# Fitting an antibody Fv to an ArsR-type helical surface

An arginine just short of the C-terminus stands out on this target, an HTH arsR-type domain-containing protein. It sits in a loop at the edge of a mostly helical site, and both chains of the starting antibody reach it. All structures here are computed, and each verdict on binding is a prediction drawn from the modelled interface, not a measurement.

Target: MKTNELQMKIDLSKVDLVTDCLKVLSNPDRLKILCVLVEDELNVQQIEIRTNVSQPTLSQQLTVLRKNKLVSTRREGKQIFYELRDIRVLKIMQTLYDLYCRS

Starting Fv: VH: QVQLRESGPGLVKPSQTLSLTCTVSGDSVNADFVEWNWIRQRPGRGLEWIGYISWNGIIEYNPSLRSRIAISLETAKNQLSLRLSSVSAADTAIYYCARMPAPLFPKLSKYLGHFWGQGTLVTVSS VL: DIQMTQSPSSLSASVGDRVTITCRASHNIDKYLNWYQQKPGKAPKLLIYAASKLQSGVPSRFSGSGSRTDFTLTISSLQPEDFAAYYCQQIGSKVITFGQGTRLEIK

Backbone model:
């Protein structure tokens, strides 16, 4: 069919963007942090409890996530709350769960 | 409000193929983070899961029925479909379609909701 | 496949009673368990999701507890409209399974 000749074209200018996202997701501690933030906006202590990722590693990984714009922050008094906002990351995580974690 | 409605023949002869459609209104069949399920209930029996097709195209079938099932989405008509081949009297049941949130994000149940059709009785008889 | 074993299969109770229905999974399903109510001629209605979270619009007399393999649905004070069939559903496996059901009848 001639319409199949107009097959999907990969926008190669986006490769670095995709690669940067995949590098962020390829770390176990960062993936655990993202999993708990899917459900709730959490402060650092709540993230530590739910992920069992200890300091100083937790703070280092949260910095990586924030610098790569996968999470956003909101200050409330002395506490900083983290929230996952990237729908693309949510779709990737759900797909990975369906493929690897559901037996 | 999201609504699901099953339709199809009420009577099917043994060895034929049962074909059902589920018409979805109030949202797209392409909605993110949902699974589109078929579930049946034989007379006097409990609920039996048939299979699903997910928002990201993953298909899973009940192993006991797998060789006879085909589930698909028809985006243009906003419909979910079920085909069950080689039916027998054991396939007489009320058939439901249902939209359910994907399980990784359980709080999504609150926001995405669970939606069931009213069910349609299919009788397999000569 | 993950088998879901519900007990009891039937139960007689009076209005005002506290009712407990249990569901046991053959494998760890974490918190990925739903509870449904079904009245004759009607589609199932979700009561509890994620083992313990109350669905919007469901009366607070319904509660769920448990994790991993052992789960409980509790009705704290039975009302006339609560006489129905109840089902658990696991969604932790890609092969979805329901418990065989519990019929709750008026004594």
């Amino acid at each position: 069919m001639k319409t199949n000749e107009l097959q999907m074209k990969i926008d190669l200018s986006k490769v670095d963007l995709v690669t940067d996202c995949l590098k962020v997701l390829s770390n176990p501690d960062r993936l655990k942090i993202l999993c708990v933030l899917v459900e709730d906006e959490l402060n650092v202590q709540q993230i530590e409890i739910r992920t069992n990722v200890s300091q100083p590693t937790l703070s280092q990984q949260l910095t990586v996530l924030r610098k790569n714009k996968l999470v956003s922050t909101r200050r409330e008094g002395k506490q900083i709350f983290y929230e996952l906002r990237d729908i693309r990351v949510l779709k990737i995580m759900q797909t990975l769960y369906d493929l690897y974690c559901r037996s | 409000q999201v609504q699901l409605r099953e339709s199809g023949p009420g009577l099917v002869k043994p060895s034929q193929t049962l074909s059902l459609t589920c018409t979805v209104s109030g949202d797209s069949v392409n909605a993110d983070f949902v699974e589109w399920n078929w579930i049946r209930q034989r007379p006097g029996r409990g609920l039996e899961w048939i299979g699903y097709i997910s928002w990201n195209g993953i298909i899973e079938y009940n192993p006991s029925l797998r060789s006879r099932i085909a589930i698909s989405l028809e985006t243009a008509k906003n419909q979910l479909s079920l085909r069950l081949s080689s039916v027998s009297a054991a396939d007489t049941a009320i058939y439901y379609c249902a939209r359910m949130p994907a399980p990784l994000f359980p709080k999504l149940s609150k926001y995405l909701g669970h939606f069931w059709g009213q069910g349609t009785l299919v009788t397999v008889s000569s | 496949d993950i088998q879901m074993t519900q007990s009891p299969s039937s139960l007689s109770a009076s209005v005002g009673d506290r009712v407990t229905i249990t569901c046991r999974a053959s494998h760890n399903i974490d918190k990925y368990l739903n509870w449904y109510q079904q009245k004759p001629g009607k589609a199932p209605k979700l009561l509890i999701y994620a083992a313990s979270k109350l669905q919007s619009g469901v009366p607070s007399r319904f509660s769920g507890s448990g994790s991993r393999t052992d789960f409980t649905l509790t009705i704290s004070s039975l009302q006339p409209e609560d006489f129905a069939a109840y089902y658990c559903q696991q969604i932790g496996s890609k092969v979805i399974t329901f418990g065989q059901g519990t019929r709750l009848e008026i004594k």

Numbering runs sequentially along each chain, without an antibody scheme. The arginine is target Arg102, and it forms a salt bridge with heavy-chain Glu35. The rest of the site lies mainly along the target helix bearing Lys91, Gln94 and Tyr97, and on a second helix around Glu39. Each variant is compared with its parent, the best design so far.

## The C-terminal tail and neighbouring helices

The first variant is heavy-chain P103K + light-chain K94N. The CDR-H3 proline rests against target Arg102, and the CDR-L3 lysine lies along Arg102 and Ser103. The pair is predicted to be severely damaging. No reliable pose emerges; a new positive charge beside the arginine is a plausible cause, but the two mutations cannot be separated.

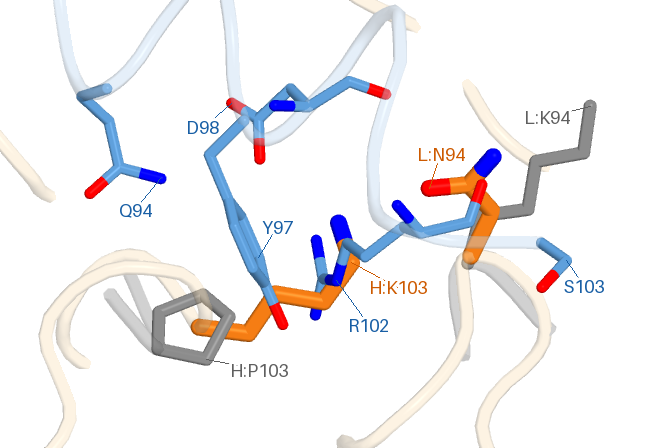
Heavy-chain P103K + light-chain K94N are overlaid on the parent's pose, with old side chains gray, new ones orange and target residues, including Arg102 and Ser103, blue. These views use one predicted model apiece and draw its polar contacts as dashes; a bond that most other predictions lack is treated as absent in the text.

Heavy-chain P106F replaces a CDR-H3 proline that sits against target Glu39. It scores level with the parent and is not kept. The phenylalanine meets the same glutamate, and light-chain Tyr32 settles against target Tyr97. Apparently either ring fits beside Glu39.

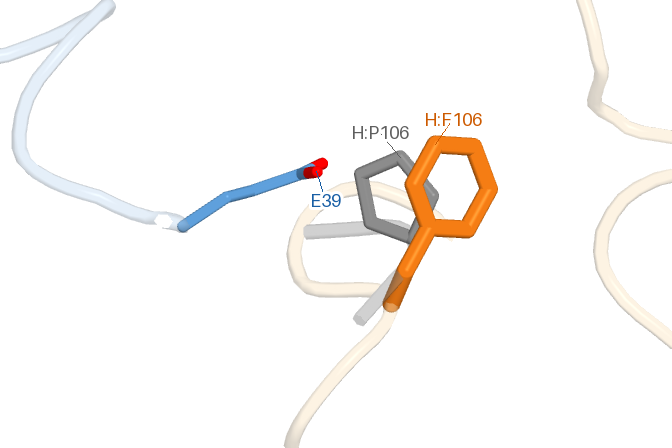
Heavy-chain P106F is shown beside target Glu39.

In the same loop, heavy-chain L104E changes a leucine that contacts target Met93, Gln94 and Tyr97. This variant comes out far behind in the prediction. It cannot be placed with confidence, probably because a carboxylate would have to shed water to enter a largely nonpolar patch.

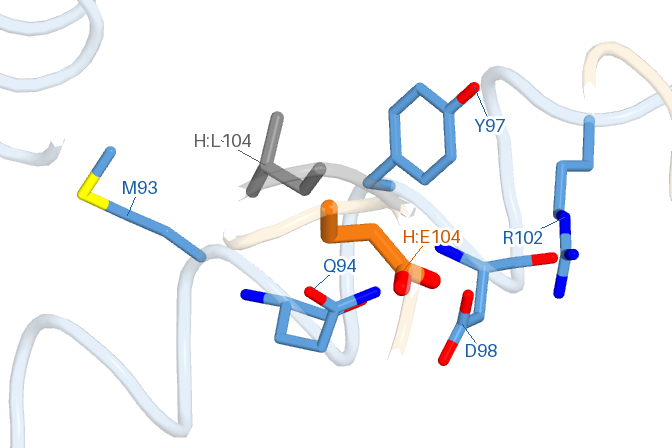
Heavy-chain L104E is laid onto the parent's pose near target Met93, Gln94 and Tyr97.

Heavy-chain W55N + light-chain S93R alters a CDR-H2 tryptophan lying on target Lys91 and Gln94, and a CDR-L3 serine that grazes Arg102 and Ser103. The combination is predicted to be tolerated, with no gain, so the parent stays. Heavy-chain Asn55 makes no lasting contact, and heavy-chain Ile58 and Ala102 leave target Asp98 and Gln94, respectively. Light-chain Arg93, however, makes a backbone hydrogen bond to target Arg102 and leans on Ser103. The gains and losses may cancel.

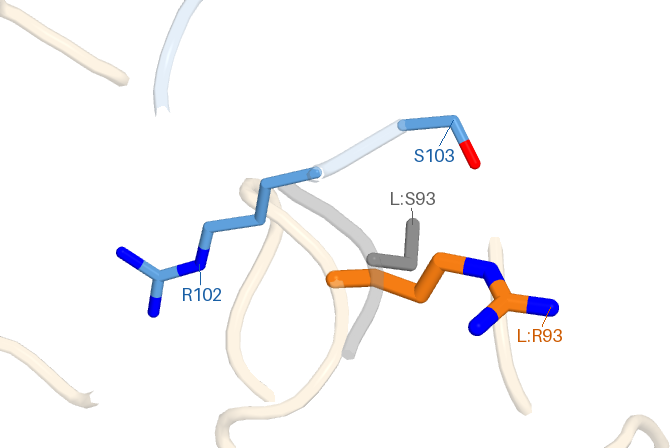
Light-chain S93R appears with target Arg102 and Ser103.

Heavy-chain Y52W + N56W changes two hydrogen-bonding residues in CDR-H2: the tyrosine bonds to and lies against target Arg102, while the asparagine bonds to Thr95. The variant underperforms in silico. Its pose is uncertain, but bulky indoles seem unlikely to reproduce the geometry of those polar contacts.

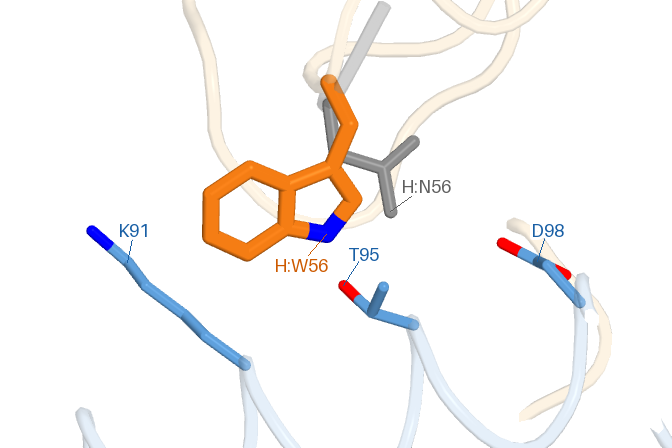
Heavy-chain N56W is superimposed on the parent's pose near target Lys91, Thr95 and Asp98.

Heavy-chain P106F + light-chain Y32R revisits the proline on target Glu39 and also replaces a CDR-L1 tyrosine that only brushes Tyr97. It scores above the starting design and becomes the parent. Light-chain Arg32 lies against target Tyr97 and hydrogen-bonds to it, heavy-chain Pro103 reaches that tyrosine too, and heavy-chain Phe106 adds a backbone hydrogen bond to target Glu39. Since P106F alone is neutral, the long, hydrogen-donating arginine probably makes the difference, though it may need the phenylalanine.

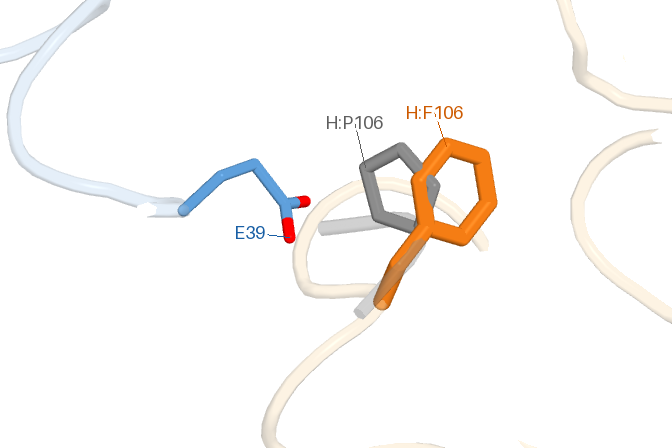
The heavy-chain P106F mutation of this pair is drawn with target Glu39.

## The helical face around target Lys91 and Gln94

Heavy-chain F33L changes a CDR-H1 phenylalanine spanning target Ile87, Leu90, Lys91 and Gln94. The mutation is predicted to be advantageous and is carried forward. Leucine keeps all those partners except Ile87. Elsewhere, heavy-chain Pro103 leaves target Tyr97, heavy-chain Phe105 leaves Gln94, and light-chain Ile91 loses its backbone hydrogen bond to Arg102. These losses do not explain the gain; perhaps a smaller hydrophobe seats more comfortably on the helix.

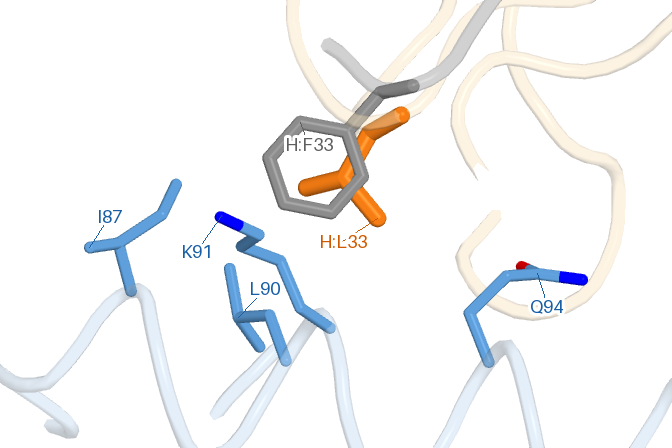
Heavy-chain F33L faces target Ile87, Leu90, Lys91 and Gln94.

Heavy-chain L33F + F105V reverts that leucine and shortens a CDR-H3 phenylalanine touching target Val38, Leu90 and Met93. The result scores far below the parent. Heavy-chain Phe33 regains target Ile87, but the valine reaches only Val38. The reversion presumably costs something, and losing a ring that bridges the two helices probably deepens the fall.

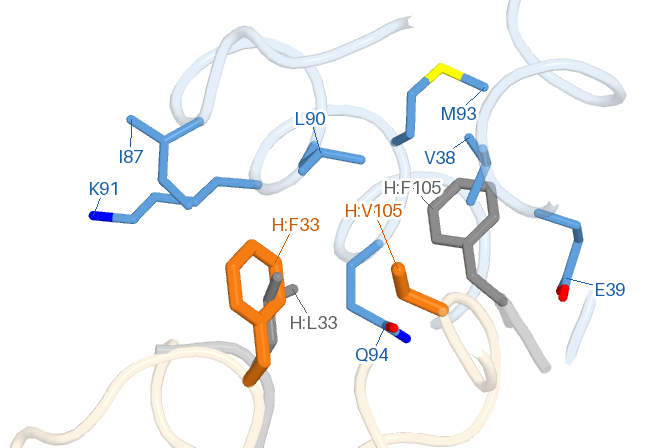
Heavy-chain L33F + F105V are shown with target residues including Val38, Ile87, Leu90 and Met93.

With heavy-chain L33W + A102N, both side chains grow: the leucine on target Leu90, Lys91 and Gln94, and a CDR-H3 alanine also touching Gln94. In silico, this underperforms by a wide margin. No dependable pose is found. Crowding around target Gln94 is a reasonable guess, and either mutation could cause it.

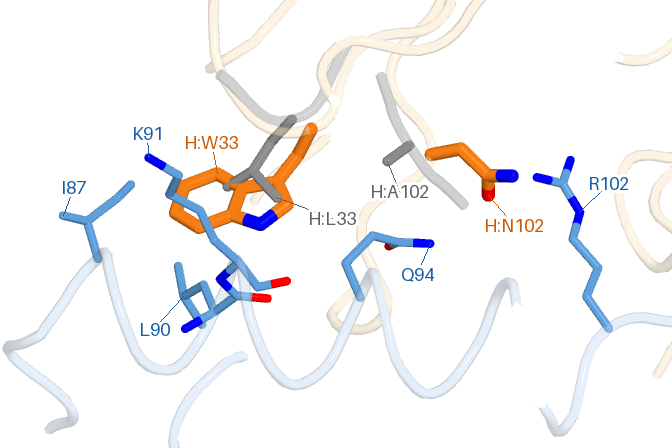
Heavy-chain L33W + A102N are overlaid on the parent's pose near target Leu90, Lys91 and Gln94.

Heavy-chain D32L + light-chain I91V replaces a CDR-H1 aspartate salt-bridged to target Lys91 and a CDR-L3 isoleucine in marginal contact with Arg102. The prediction puts it far behind the parent. The leucine still touches Lys91 but cannot pair with its charge, while the valine remains peripheral. The lost salt bridge is the likelier cause, although neither mutation is tested alone.

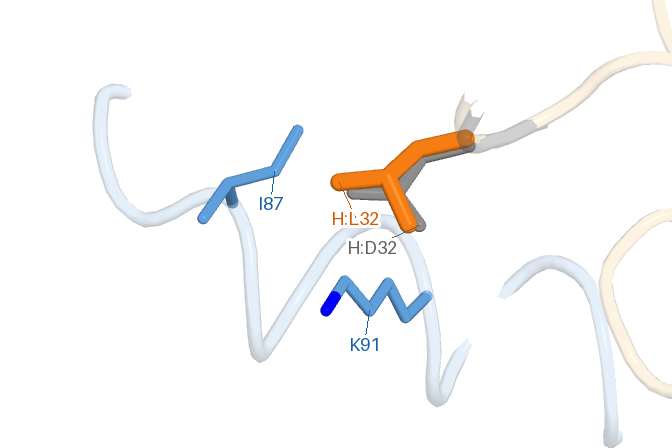
Heavy-chain D32L is drawn beside target Ile87 and Lys91.

Back in CDR-H2, heavy-chain W55D + N56K exchanges the tryptophan on target Lys91 and Gln94 and the asparagine bonded to Thr95. This is predicted to be highly damaging. Although target Lys91 and Asp98 offer complementary charges nearby, no convincing complex forms. An earlier variant tolerates losing the tryptophan, albeit with possible compensation, so suspicion falls on the missing asparagine or the cost of burying new charges.

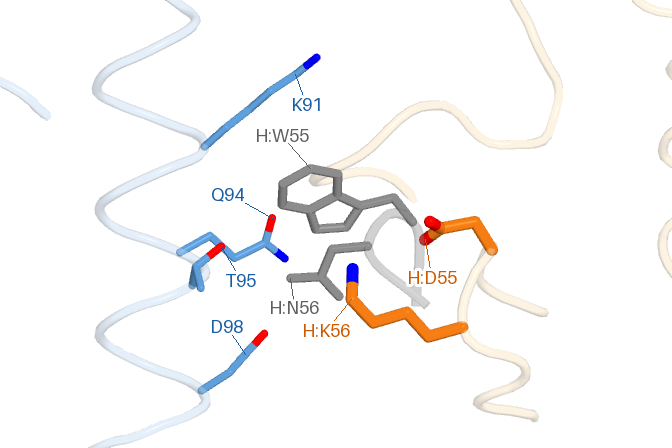
Heavy-chain W55D + N56K appear with target Lys91, Gln94, Thr95 and Asp98.

## CDR-H3 and its flanks

Heavy-chain L104A + Y111L changes the leucine that touches target Met93, Gln94 and Tyr97, along with a tyrosine that has no stable target contact. The variant outperforms the parent in silico, and both mutations are kept. Alanine gives up Met93 but retains Gln94 and Tyr97, including a backbone hydrogen bond to Gln94, and heavy-chain Phe105 now reaches target Glu39. A small nonpolar residue may let the loop settle without the burial penalty of glutamate, though Y111L could also help by reshaping the loop.

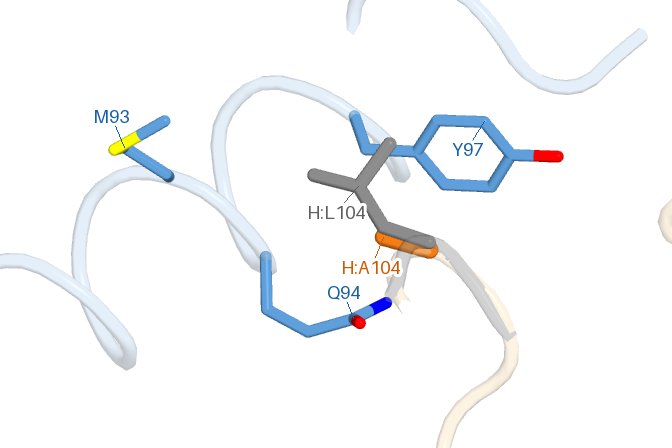
Heavy-chain L104A is shown against target Met93, Gln94 and Tyr97.

Heavy-chain L33F + F106S alters the leucine on target Leu90, Lys91 and Gln94, and the phenylalanine that has a backbone hydrogen bond to Glu39. It scores far below the new parent. Heavy-chain Phe33 again picks up target Ile87, and the serine keeps the backbone bond and adds another hydrogen bond to Glu39, so contacts do not account for the drop. Beyond the reversion's cost, serine may support the loop's shape less well than proline or phenylalanine.

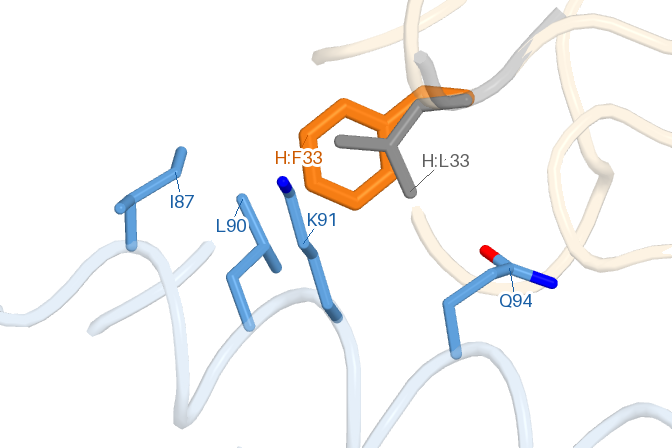
The heavy-chain L33F mutation is drawn with target Ile87, Leu90, Lys91 and Gln94.

At the base of CDR-H3, heavy-chain H114T replaces a histidine that does not engage the target. The prediction is essentially unchanged, and the parent stands. Threonine makes no contact either, which probably explains the indifference.

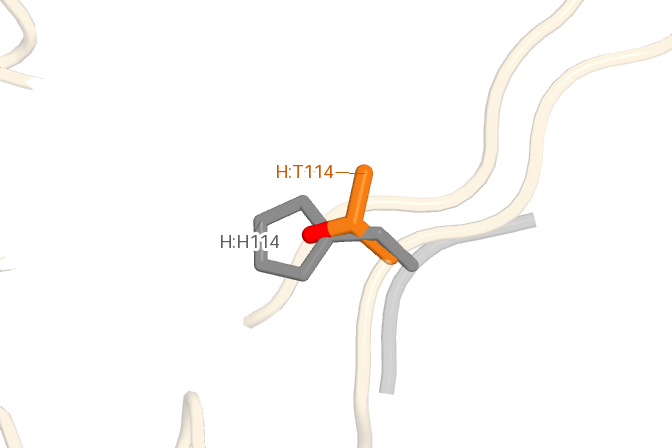
Heavy-chain H114T is shown with no target residue near enough to draw.

Heavy-chain S109Q lengthens another CDR-H3 residue lacking a persistent partner on the target. It is predicted to be tolerated but brings no benefit and is not retained. The glutamine also finds no partner, suggesting that extra reach is of little use here.

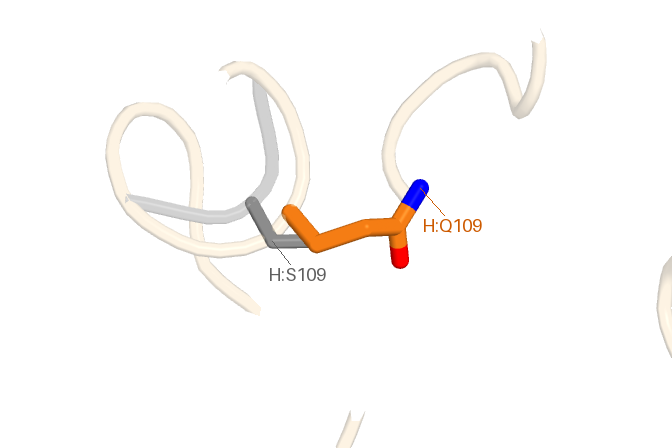
Heavy-chain S109Q appears alone, with the target too distant to draw.

Heavy-chain L33F + K107Y changes the leucine on target Leu90, Lys91 and Gln94, together with a lysine that lies against Glu39 and makes a backbone hydrogen bond to it. The variant comes out behind in the prediction. Heavy-chain Phe33 recovers target Ile87, while the tyrosine keeps only the backbone bond. Losing a positive side chain beside the glutamate may hurt, but the reversion alone could explain the result.

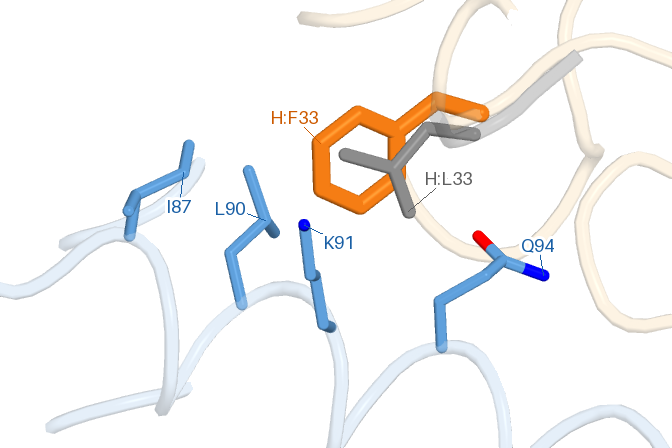
Heavy-chain L33F in this variant is shown near target Ile87, Leu90, Lys91 and Gln94.

## The interface as a whole

The best design carries heavy-chain F33L + L104A + P106F + Y111L and light-chain Y32R. It scores far above the starting Fv, and its interface is modelled with confidence.

Final Fv: VH: QVQLRESGPGLVKPSQTLSLTCTVSGDSVNADLVEWNWIRQRPGRGLEWIGYISWNGIIEYNPSLRSRIAISLETAKNQLSLRLSSVSAADTAIYYCARMPAPAFFKLSKLLGHFWGQGTLVTVSS VL: DIQMTQSPSSLSASVGDRVTITCRASHNIDKRLNWYQQKPGKAPKLLIYAASKLQSGVPSRFSGSGSRTDFTLTISSLQPEDFAAYYCQQIGSKVITFGQGTRLEIK

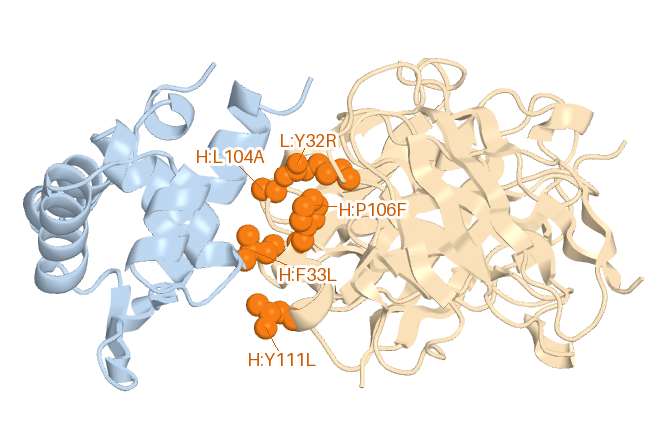
The final complex is shown with the target pale blue, the binder pale orange and side chains that differ from the start as orange spheres.

The predictions favor hydrophobic residues sized to their places: heavy-chain Leu33 on target Leu90, Lys91 and Gln94, small heavy-chain Ala102 and Ala104 against Gln94, and the large ring of heavy-chain Phe105 spanning target Cys35, Val38, Glu39, Leu90 and Met93.

Around that centre they favor matched polar partners: heavy-chain Asp32 for target Lys91, heavy-chain Asn56 for Thr95, and light-chain Arg32 for Tyr97. Target Arg102 is held by heavy-chain Glu35, Tyr52 and Pro103, with light-chain Ser93 and Lys94 alongside. Target Glu39 takes backbone hydrogen bonds from heavy-chain Phe106 and Lys107.

In the heavy chain, the clearest things to avoid are an acid at position 104 and an aromatic ring at 33. Paired mutations also argue, less directly, against a positive charge at 103, losing the acid at 32, enlarging 52, 56 or 102, shrinking 105, or placing serine at 106. On this surface, a well-fitted side chain appears to do more for predicted binding than an extra contact does.